Target: Type II secretion system protein, from Bacteria

Target sequence: MTLGLLVAVPVLETQLKRENEEELIFRGQQYVEAIRLYQLKRPGSFPQSLEELTKEKCLRRLYPDPASKSGQWNLLLIPPVTASPGTGAQAGGTDKLLVATPAGLKKISRPQIVGVVSSSPEKSVRIYDGEEYYQKWLFYYGQTPGKKPQLIYQTAEK

Starting design, a minibinder: MLKIFIEKDDDGWWWLGARRPGTDEEGLPPNRSESIKTPLSDEEIVEYFLDLLRKNGFTEEYEIIN

The predicted pose of the binder on its target:
Amino acid sequence: MTLGLLVAVPVLETQLKRENEEELIFRGQQYVEAIRLYQLKRPGSFPQSLEELTKEKCLRRLYPDPASKSGQWNLLLIPPVTASPGTGAQAGGTDKLLVATPAGLKKISRPQIVGVVSSSPEKSVRIYDGEEYYQKWLFYYGQTPGKKPQLIYQTAEK
Amino acid sequence: MLKIFIEKDDDGWWWLGARRPGTDEEGLPPNRSESIKTPLSDEEIVEYFLDLLRKNGFTEEYEIIN
Repeated sequence: MTLGLLVAVPVLETQLKRENEEELIFRGQQYVEAIRLYQLKRPGSFPQSLEELTKEKCLRRLYPDPASKSGQWNLLLIPPVTASPGTGAQAGGTDKLLVATPAGLKKISRPQIVGVVSSSPEKSVRIYDGEEYYQKWLFYYGQTPGKKPQLIYQTAEK
Repeated sequence: MLKIFIEKDDDGWWWLGARRPGTDEEGLPPNRSESIKTPLSDEEIVEYFLDLLRKNGFTEEYEIIN
């Protein structure tokens, strides 16, 4: 049925995308749970790499990003405190998150990873925490639904 | 239904997980994970994790997946 094939293919593709989105959310939340366990085992510290999560028995294996072609997650970091007289009293914590690629992470001294986010720029089918783009679906330790941190993208030019 | 995963690795660590499958609802914590190295028996680790889940608000019916 040529007509049935034309209709069934788009429906199948949407269903497969929804299933992939459920997996994306599951995997993202595995990293949040792993970082929570890391905090219990090493209070006051955050992992400097995702591999540290497996080494510390916080995560069984590193799950790839199922929405990106490379499978690589971008990393959510606590922004480094910039020493600046008169302005160093701003609130830290989860108000601002630095977004880094894996390559950009290697250029950061003593990074503090609090979560992951998909590197995919694609639009989602479902809405997660009010967002319709995978690169805005944040998975991080201390996240409160509906509260949106300011995202600071790493200047990884050149 | 809550899906519970319990596995012991070659290093003697228990890996414990709970997942709410098919969750599309915003704001629900769909997963809980624990890792622990302990001499508990298979039956004792199950009771340990179920108690932990109940204390953390995971009180629905469950199925253990091997």

All structures and effects described here were computed with a structural model; they are likely, but none has been verified by measurement.

## Step 1: R19→P/S35→K

The starting design served as the first reference. Its R19, on the second strand, lay against target F26. Its S35, on the third strand, hydrogen-bonded to the side chain of target K41 and to the backbone of target K57. The replacements put proline at 19 and lysine at 35. Predicted affinity was much lower, and the reference was kept. The model did not settle on a reliable placement, so the new contacts could not be read. A likely factor is charge: K35 would bring a positive side chain towards two target lysines, while P19 gave one up.

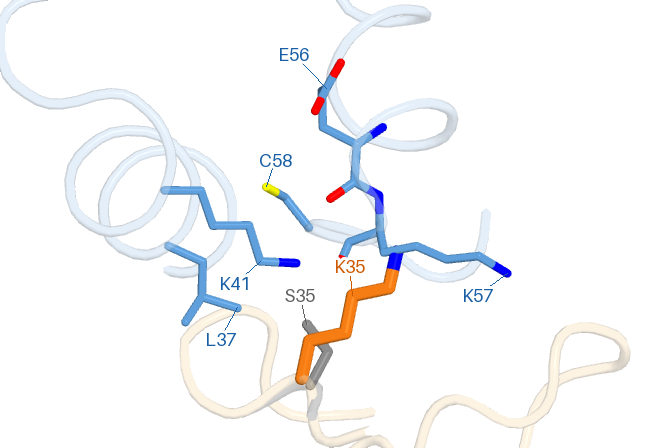
S35→K laid onto the earlier pose, with the old side chain in gray, the new one in orange and target residues including K41 and K57 in blue. Dashes in these pictures mark polar contacts in a single prediction; only those that persist from model to model count as bonds in the text.

## Step 2: P30→Y/S35→Y

This step placed tyrosine at two positions. P30, in the loop before the third strand, rested on target Q29, and S35 made the same hydrogen bonds to K41 and K57 as before. The predicted effect was negative, and the reference stayed in place. No dependable arrangement of the complex emerged, so neither tyrosine could be assigned contacts. One possible reason is size, since tyrosine is far bulkier than serine.

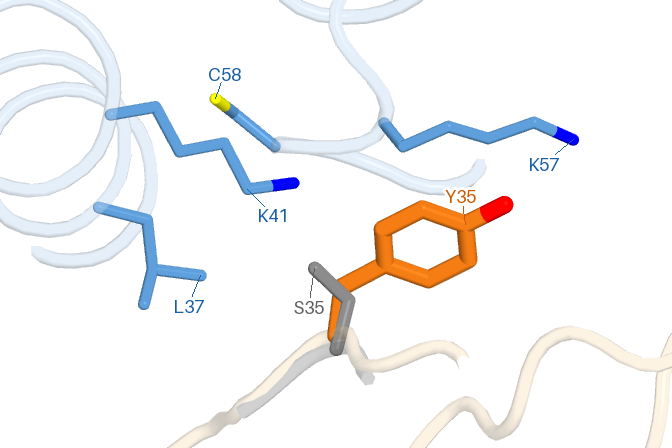
S35→Y laid onto the earlier pose, with target residues L37, K41, K57 and C58.

## Step 3: R19→F/E26→M

R19 again started against target F26. E26, in the loop after the second strand, had only slight contact with target D129 and G130. Phenylalanine and methionine replaced them. The pair was predicted to be strongly damaging and was not carried forward. The interface could not be modelled with confidence. Both replacements removed a charge, and the loss of positive charge at 19 may have mattered, because target E22 and E23 lie near that position.

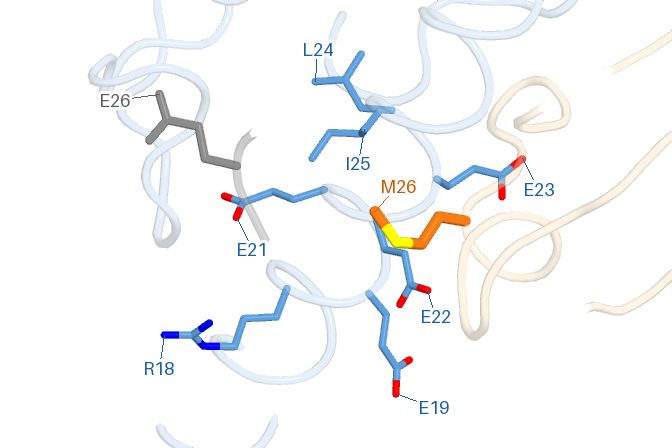
E26→M laid onto the earlier pose, with nearby target residues including R18, E22, E23 and I25.

## Step 4: E7→Q/T23→D

E7, on the first strand, formed a salt bridge with target R60. T23, in the loop after the second strand, made light contact with target E22 and R126. Glutamine took the first position and aspartate the second. Predicted binding was weaker, so the reference did not change. The new contacts were not resolved reliably. Q7 is neutral and cannot form the salt bridge to R60, which probably contributed, although T23→D was not tested separately.

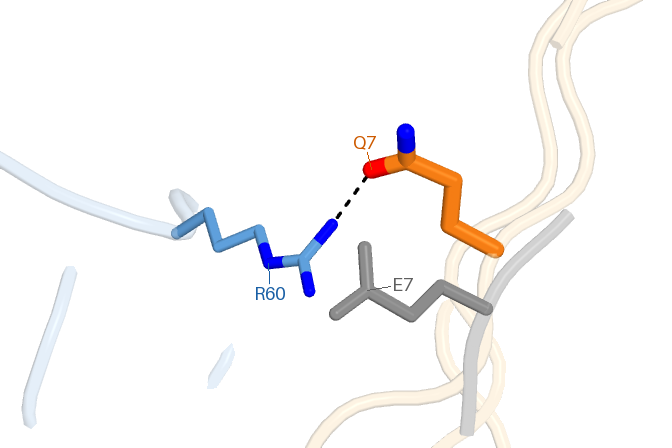
E7→Q, shown with target residue R60.

## Step 5: R19→M

Here R19 was replaced alone, by methionine, a flexible nonpolar side chain that could in principle still cover target F26. Predicted affinity decreased, and R19 was retained. As the model gave no trustworthy pose, the contacts do not explain the result directly. The likeliest reading is that a nonpolar side chain does not make up for the arginine's positive charge near target E22 and E23.

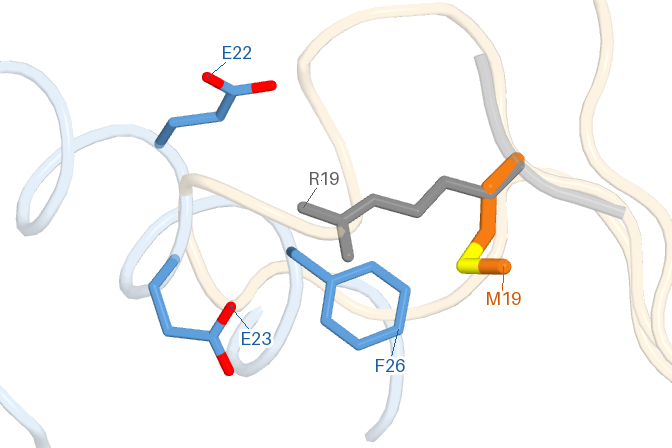
R19→M laid onto the earlier pose, with target residues E22, E23 and F26.

## Step 6: R19→D/R32→K

This step reversed the charge at 19 and kept it at 32. R32, on the third strand, lay along target R36 despite the matching positive charges. Predicted binding was much weaker, and neither replacement was kept. The binding arrangement was again too uncertain to interpret. An aspartate near target E22 and E23 would be expected to meet repulsion, but the contribution of R32→K remains unknown.

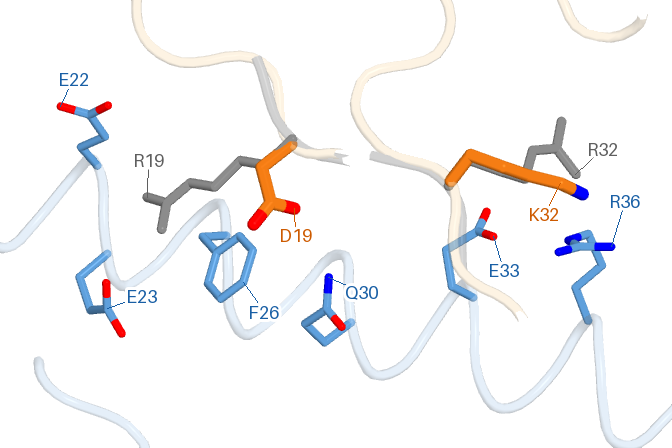
R19→D and R32→K laid onto the earlier pose, with target residues E22, E23, F26, Q30, E33 and R36.

## Step 7: D24→E

D24, in the loop after the second strand, formed a salt bridge with target R126. Glutamate kept the charge on a longer side chain. The replacement was predicted to be tolerated, with affinity about the same, and the reference was left as it was. E24 lay against target I25 instead, and the salt bridge to R126 was no longer seen. That bridge therefore probably added little to predicted binding.

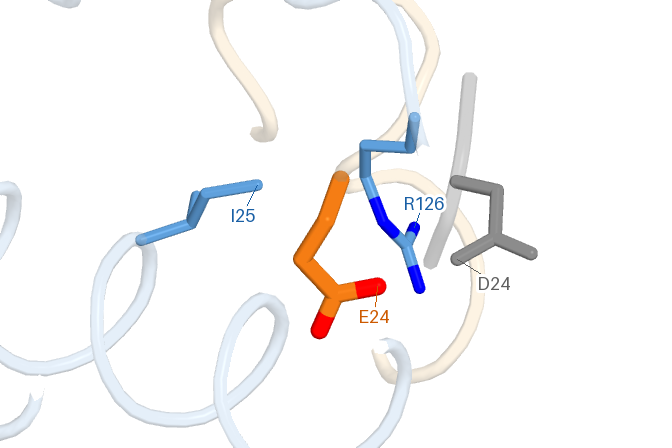
D24→E, with target residues I25 and R126.

## Step 8: G22→F

G22, in the same loop, had no steady contact with the target. Phenylalanine gave this position a large aromatic side chain. Predicted affinity was far higher, and the design with F22 became the new reference. F22 covered target E22, I25 and R126, and S33 on the third strand gained a hydrogen bond to target Q30. Since this was a single replacement, the gain belongs to it, and the likely source is the nonpolar surface F22 buried against the target.

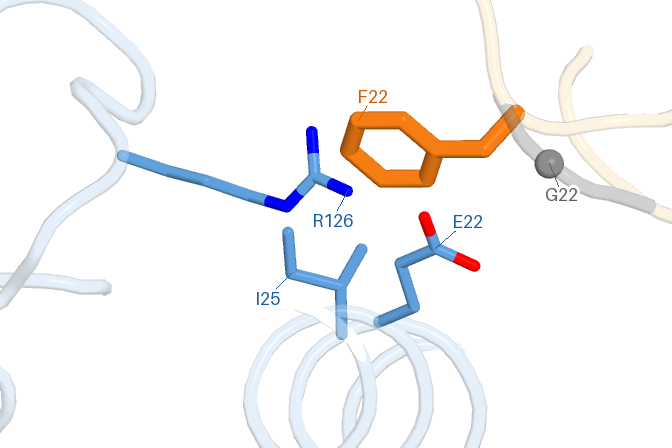
G22→F, with target residues E22, I25 and R126.

## Step 9: K8→P

K8, on the first strand, had no steady contact with the target, and neither did the proline that replaced it. The change was nevertheless predicted to be strongly damaging, and K8 was kept. Elsewhere, the salt bridge between D11 and target K57 was lost. Proline has no backbone N–H to offer and fits poorly in most strands, so it probably disturbed the strand that positions the binder's acidic residues.

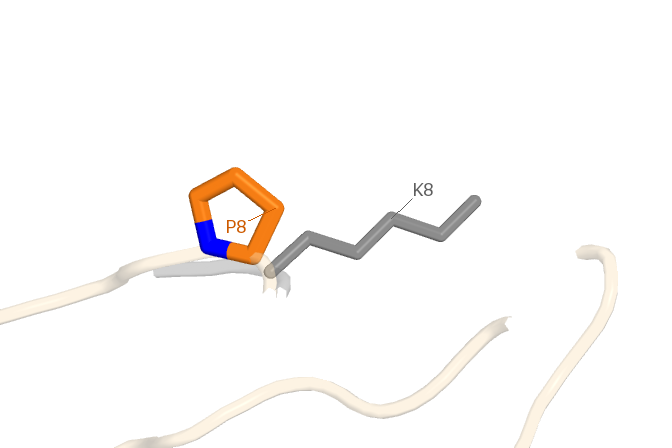
K8→P, where no target residue is close enough to be drawn.

## Step 10: G17→I/E26→D

Neither G17, on the second strand, nor E26, in the loop beyond it, had steady contact with the target in the current reference. Isoleucine and aspartate replaced them. Predicted affinity increased, and both replacements were carried forward. I17 now lay against target F26, while D26 remained without steady contact. The new nonpolar contact is the likelier source of the gain, though the two replacements were not separated.

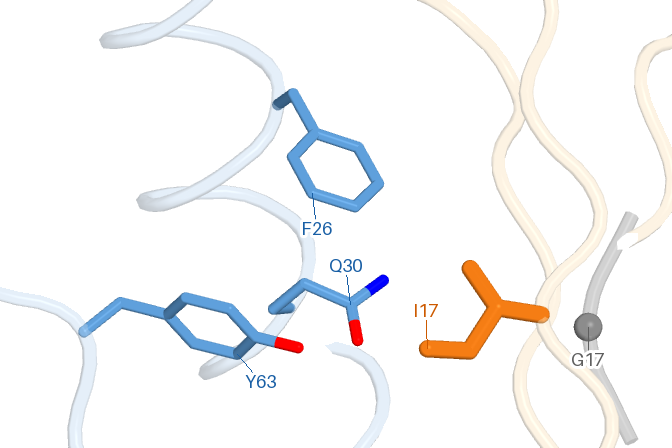
G17→I, with target residues F26, Q30 and Y63.

## Step 11: D24→R

In the updated reference, D24 had only light contact with target R126 and I127. Arginine reversed its charge. Predicted affinity was essentially unchanged, and D24 stayed. R24 sat near target R18, which carries the same charge. With so little contact to lose, the position seems to have only a weak influence.

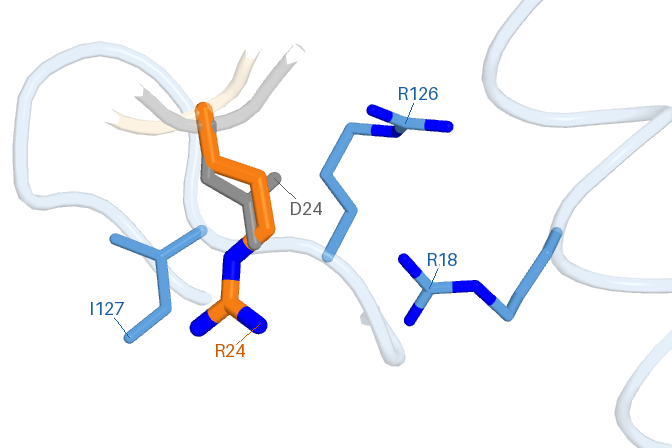
D24→R, with target residues R18, R126 and I127.

## Step 12: I17→E/P29→M

I17 lay against target F26, and P29, in the loop before the third strand, lightly touched target I25, Q29 and Y128. Glutamate and methionine replaced them. The predicted effect was negative, so I17 and P29 were kept. E17 still reached F26, but M29 had no steady contact. D11's contact with target K57, R19's salt bridge with target E23 and S33's hydrogen bond to target Q30 also disappeared. A charged side chain is probably a poorer partner for F26 than isoleucine.

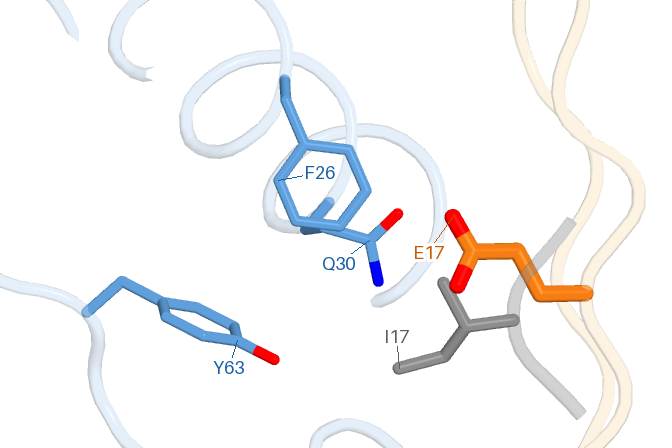
I17→E, with target residues F26, Q30 and Y63.

## Step 13: D9→Q/E34→S

Both positions carried acidic side chains: D9, on the first strand, formed a salt bridge with target K57, and E34, on the third, formed one with target R36. Glutamine and serine are neutral. Predicted affinity was much lower, and the reference was retained. No reliable pose was obtained. Losing two negative charges opposite basic target residues is a plausible cause, but the step does not show which loss mattered more.

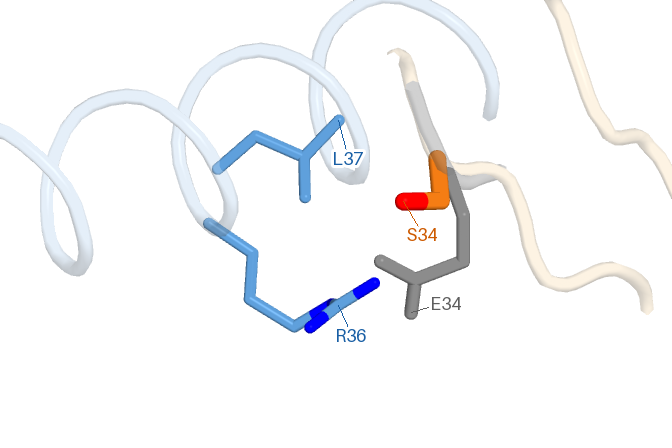
E34→S laid onto the earlier pose, with target residues R36 and L37.

## Step 14: E7→W/R32→E

E7 both lay against target R60 and formed a salt bridge with it, while R32 ran along target R36. Tryptophan and glutamate took their places. The pair was predicted to be severely damaging and was set aside. W7 still covered R60, but without the salt bridge. E32 gained a salt bridge with R36 yet sat close to target E33, which is also negative, and S35 gained a hydrogen bond to target K41. The new contacts evidently did not compensate, perhaps because of the charge lost at 7 and the repulsion at 32.

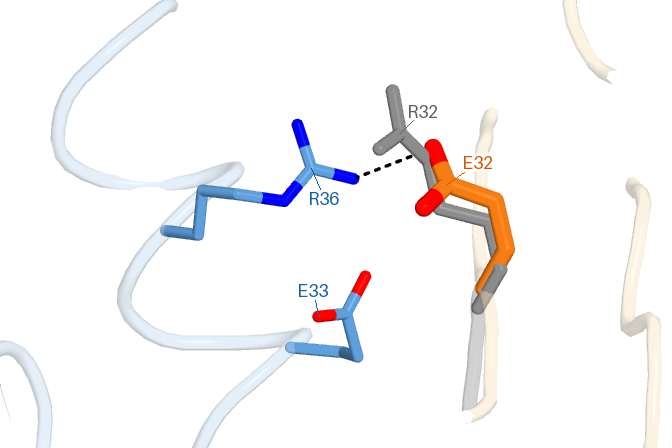
R32→E, with target residues E33 and R36.

## Step 15: W15→F/P29→K

W15, on the second strand, covered target K57, C58, L59 and R60. P29 had light contact with target I25, Q29 and Y128. Phenylalanine and lysine replaced them. The predicted effect was positive, and both replacements joined the reference. F15 kept its contact with K57, L59 and R60, and the backbone of K29 hydrogen-bonded to Q29. W13 also reached target K41, and I17 reached target Q30. The smaller aromatic ring evidently sufficed at 15, but the contacts do not show which replacement brought the gain.

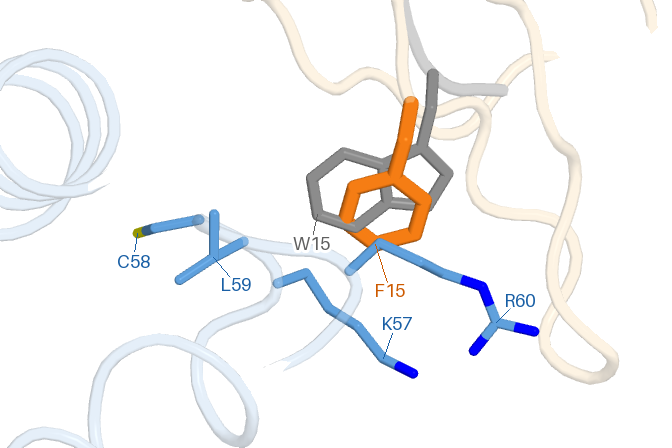
W15→F, with target residues K57, C58, L59 and R60.

## Step 16: I17→E/L28→I

I17 now lay against target F26 and Q30, and L28, in the loop before the third strand, against target Y128, Q143 and P145. Glutamate and isoleucine replaced them. Predicted binding was weaker, and the reference held. E17 formed a salt bridge with target R60 and a hydrogen bond to target Y63, while I28 exchanged Q143 for D129. F5 and N31 gained contacts with R60 and Q29, but E7 lost its packing against R60 and its salt bridge with target R61. The new polar contacts probably did not repay the lost nonpolar one at F26.

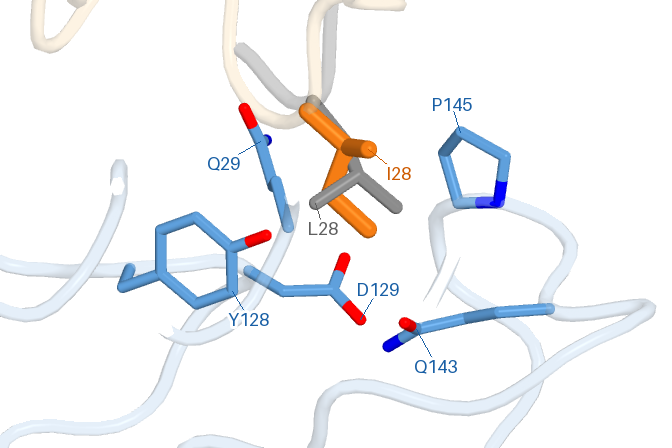
L28→I, with target residues Q29, Y128, D129, Q143 and P145.

## Step 17: I17→V/L28→M

The same two positions received other nonpolar side chains, valine and methionine. Predicted affinity stayed about level, and I17 and L28 were kept. V17 retained F26 and Q30, and M28 retained Y128, Q143 and P145 while adding D129. R32 lost its contact with target R36. Similar nonpolar character probably explains why the pair was tolerated.

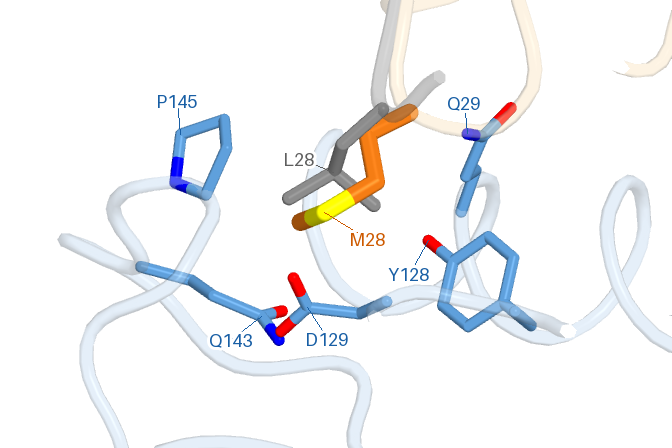
L28→M, with target residues Q29, Y128, D129, Q143 and P145.

## Step 18: F15→H/R32→M

F15 covered target K57, L59 and R60, and R32 lay along target R36. Histidine and methionine replaced them. Predicted affinity fell sharply, and the reference was unchanged. H15 lost L59, M32 made only slight contact with target E33, and the salt bridge between E34 and R36 disappeared. Histidine is more polar than phenylalanine and probably suits L59 less well, but the step does not separate the two replacements.

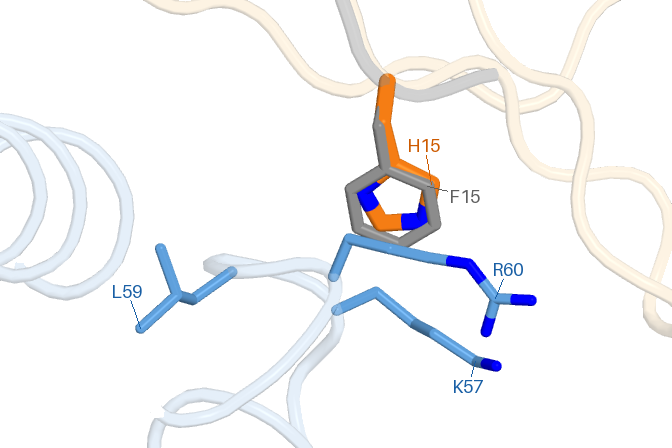
F15→H, with target residues K57, L59 and R60.

## Final design

The best design was the reference from step 15, which differs from the start by W15→F, G17→I, G22→F, E26→D and P29→K. Its predicted affinity was far higher than that of the starting design.

Final sequence: MLKIFIEKDDDGWWFLIARRPFTDEDGLKPNRSESIKTPLSDEEIVEYFLDLLRKNGFTEEYEIIN

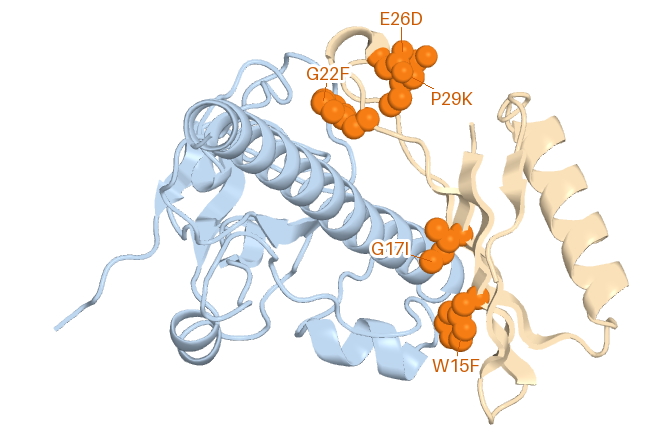
The whole final complex, with the target in pale blue, the binder in pale orange and the side chains that differ from the start as orange spheres.

## What this target wants from a binder

The predictions favor nonpolar side chains at three places. An aromatic at 22, against target I25, R126 and Y128, had the clearest support, because it was tested alone. Isoleucine or valine suited 17, against F26 and Q30, whereas glutamate there was weaker in both pairs that included it. Leucine or methionine suited 28, against Y128, Q143 and P145. At 15, phenylalanine appeared sufficient beside K57, L59 and R60.

Acidic side chains were favored opposite the target's basic residues: E7 at R60 and R61, D9 and D11 at K57, and E34 at R36. Every step that neutralized 7, 9 or 34 weakened predicted binding, though always alongside another replacement. Arginine was favored at 19, near E23 and F26; proline, phenylalanine, methionine and aspartate all did worse, methionine on its own. R32 and S35 were also best left alone, although their replacements were never tested singly.

The predictions advise against proline at 8, even though that residue does not touch the target. Position 24 tolerated either charge and offers little to gain.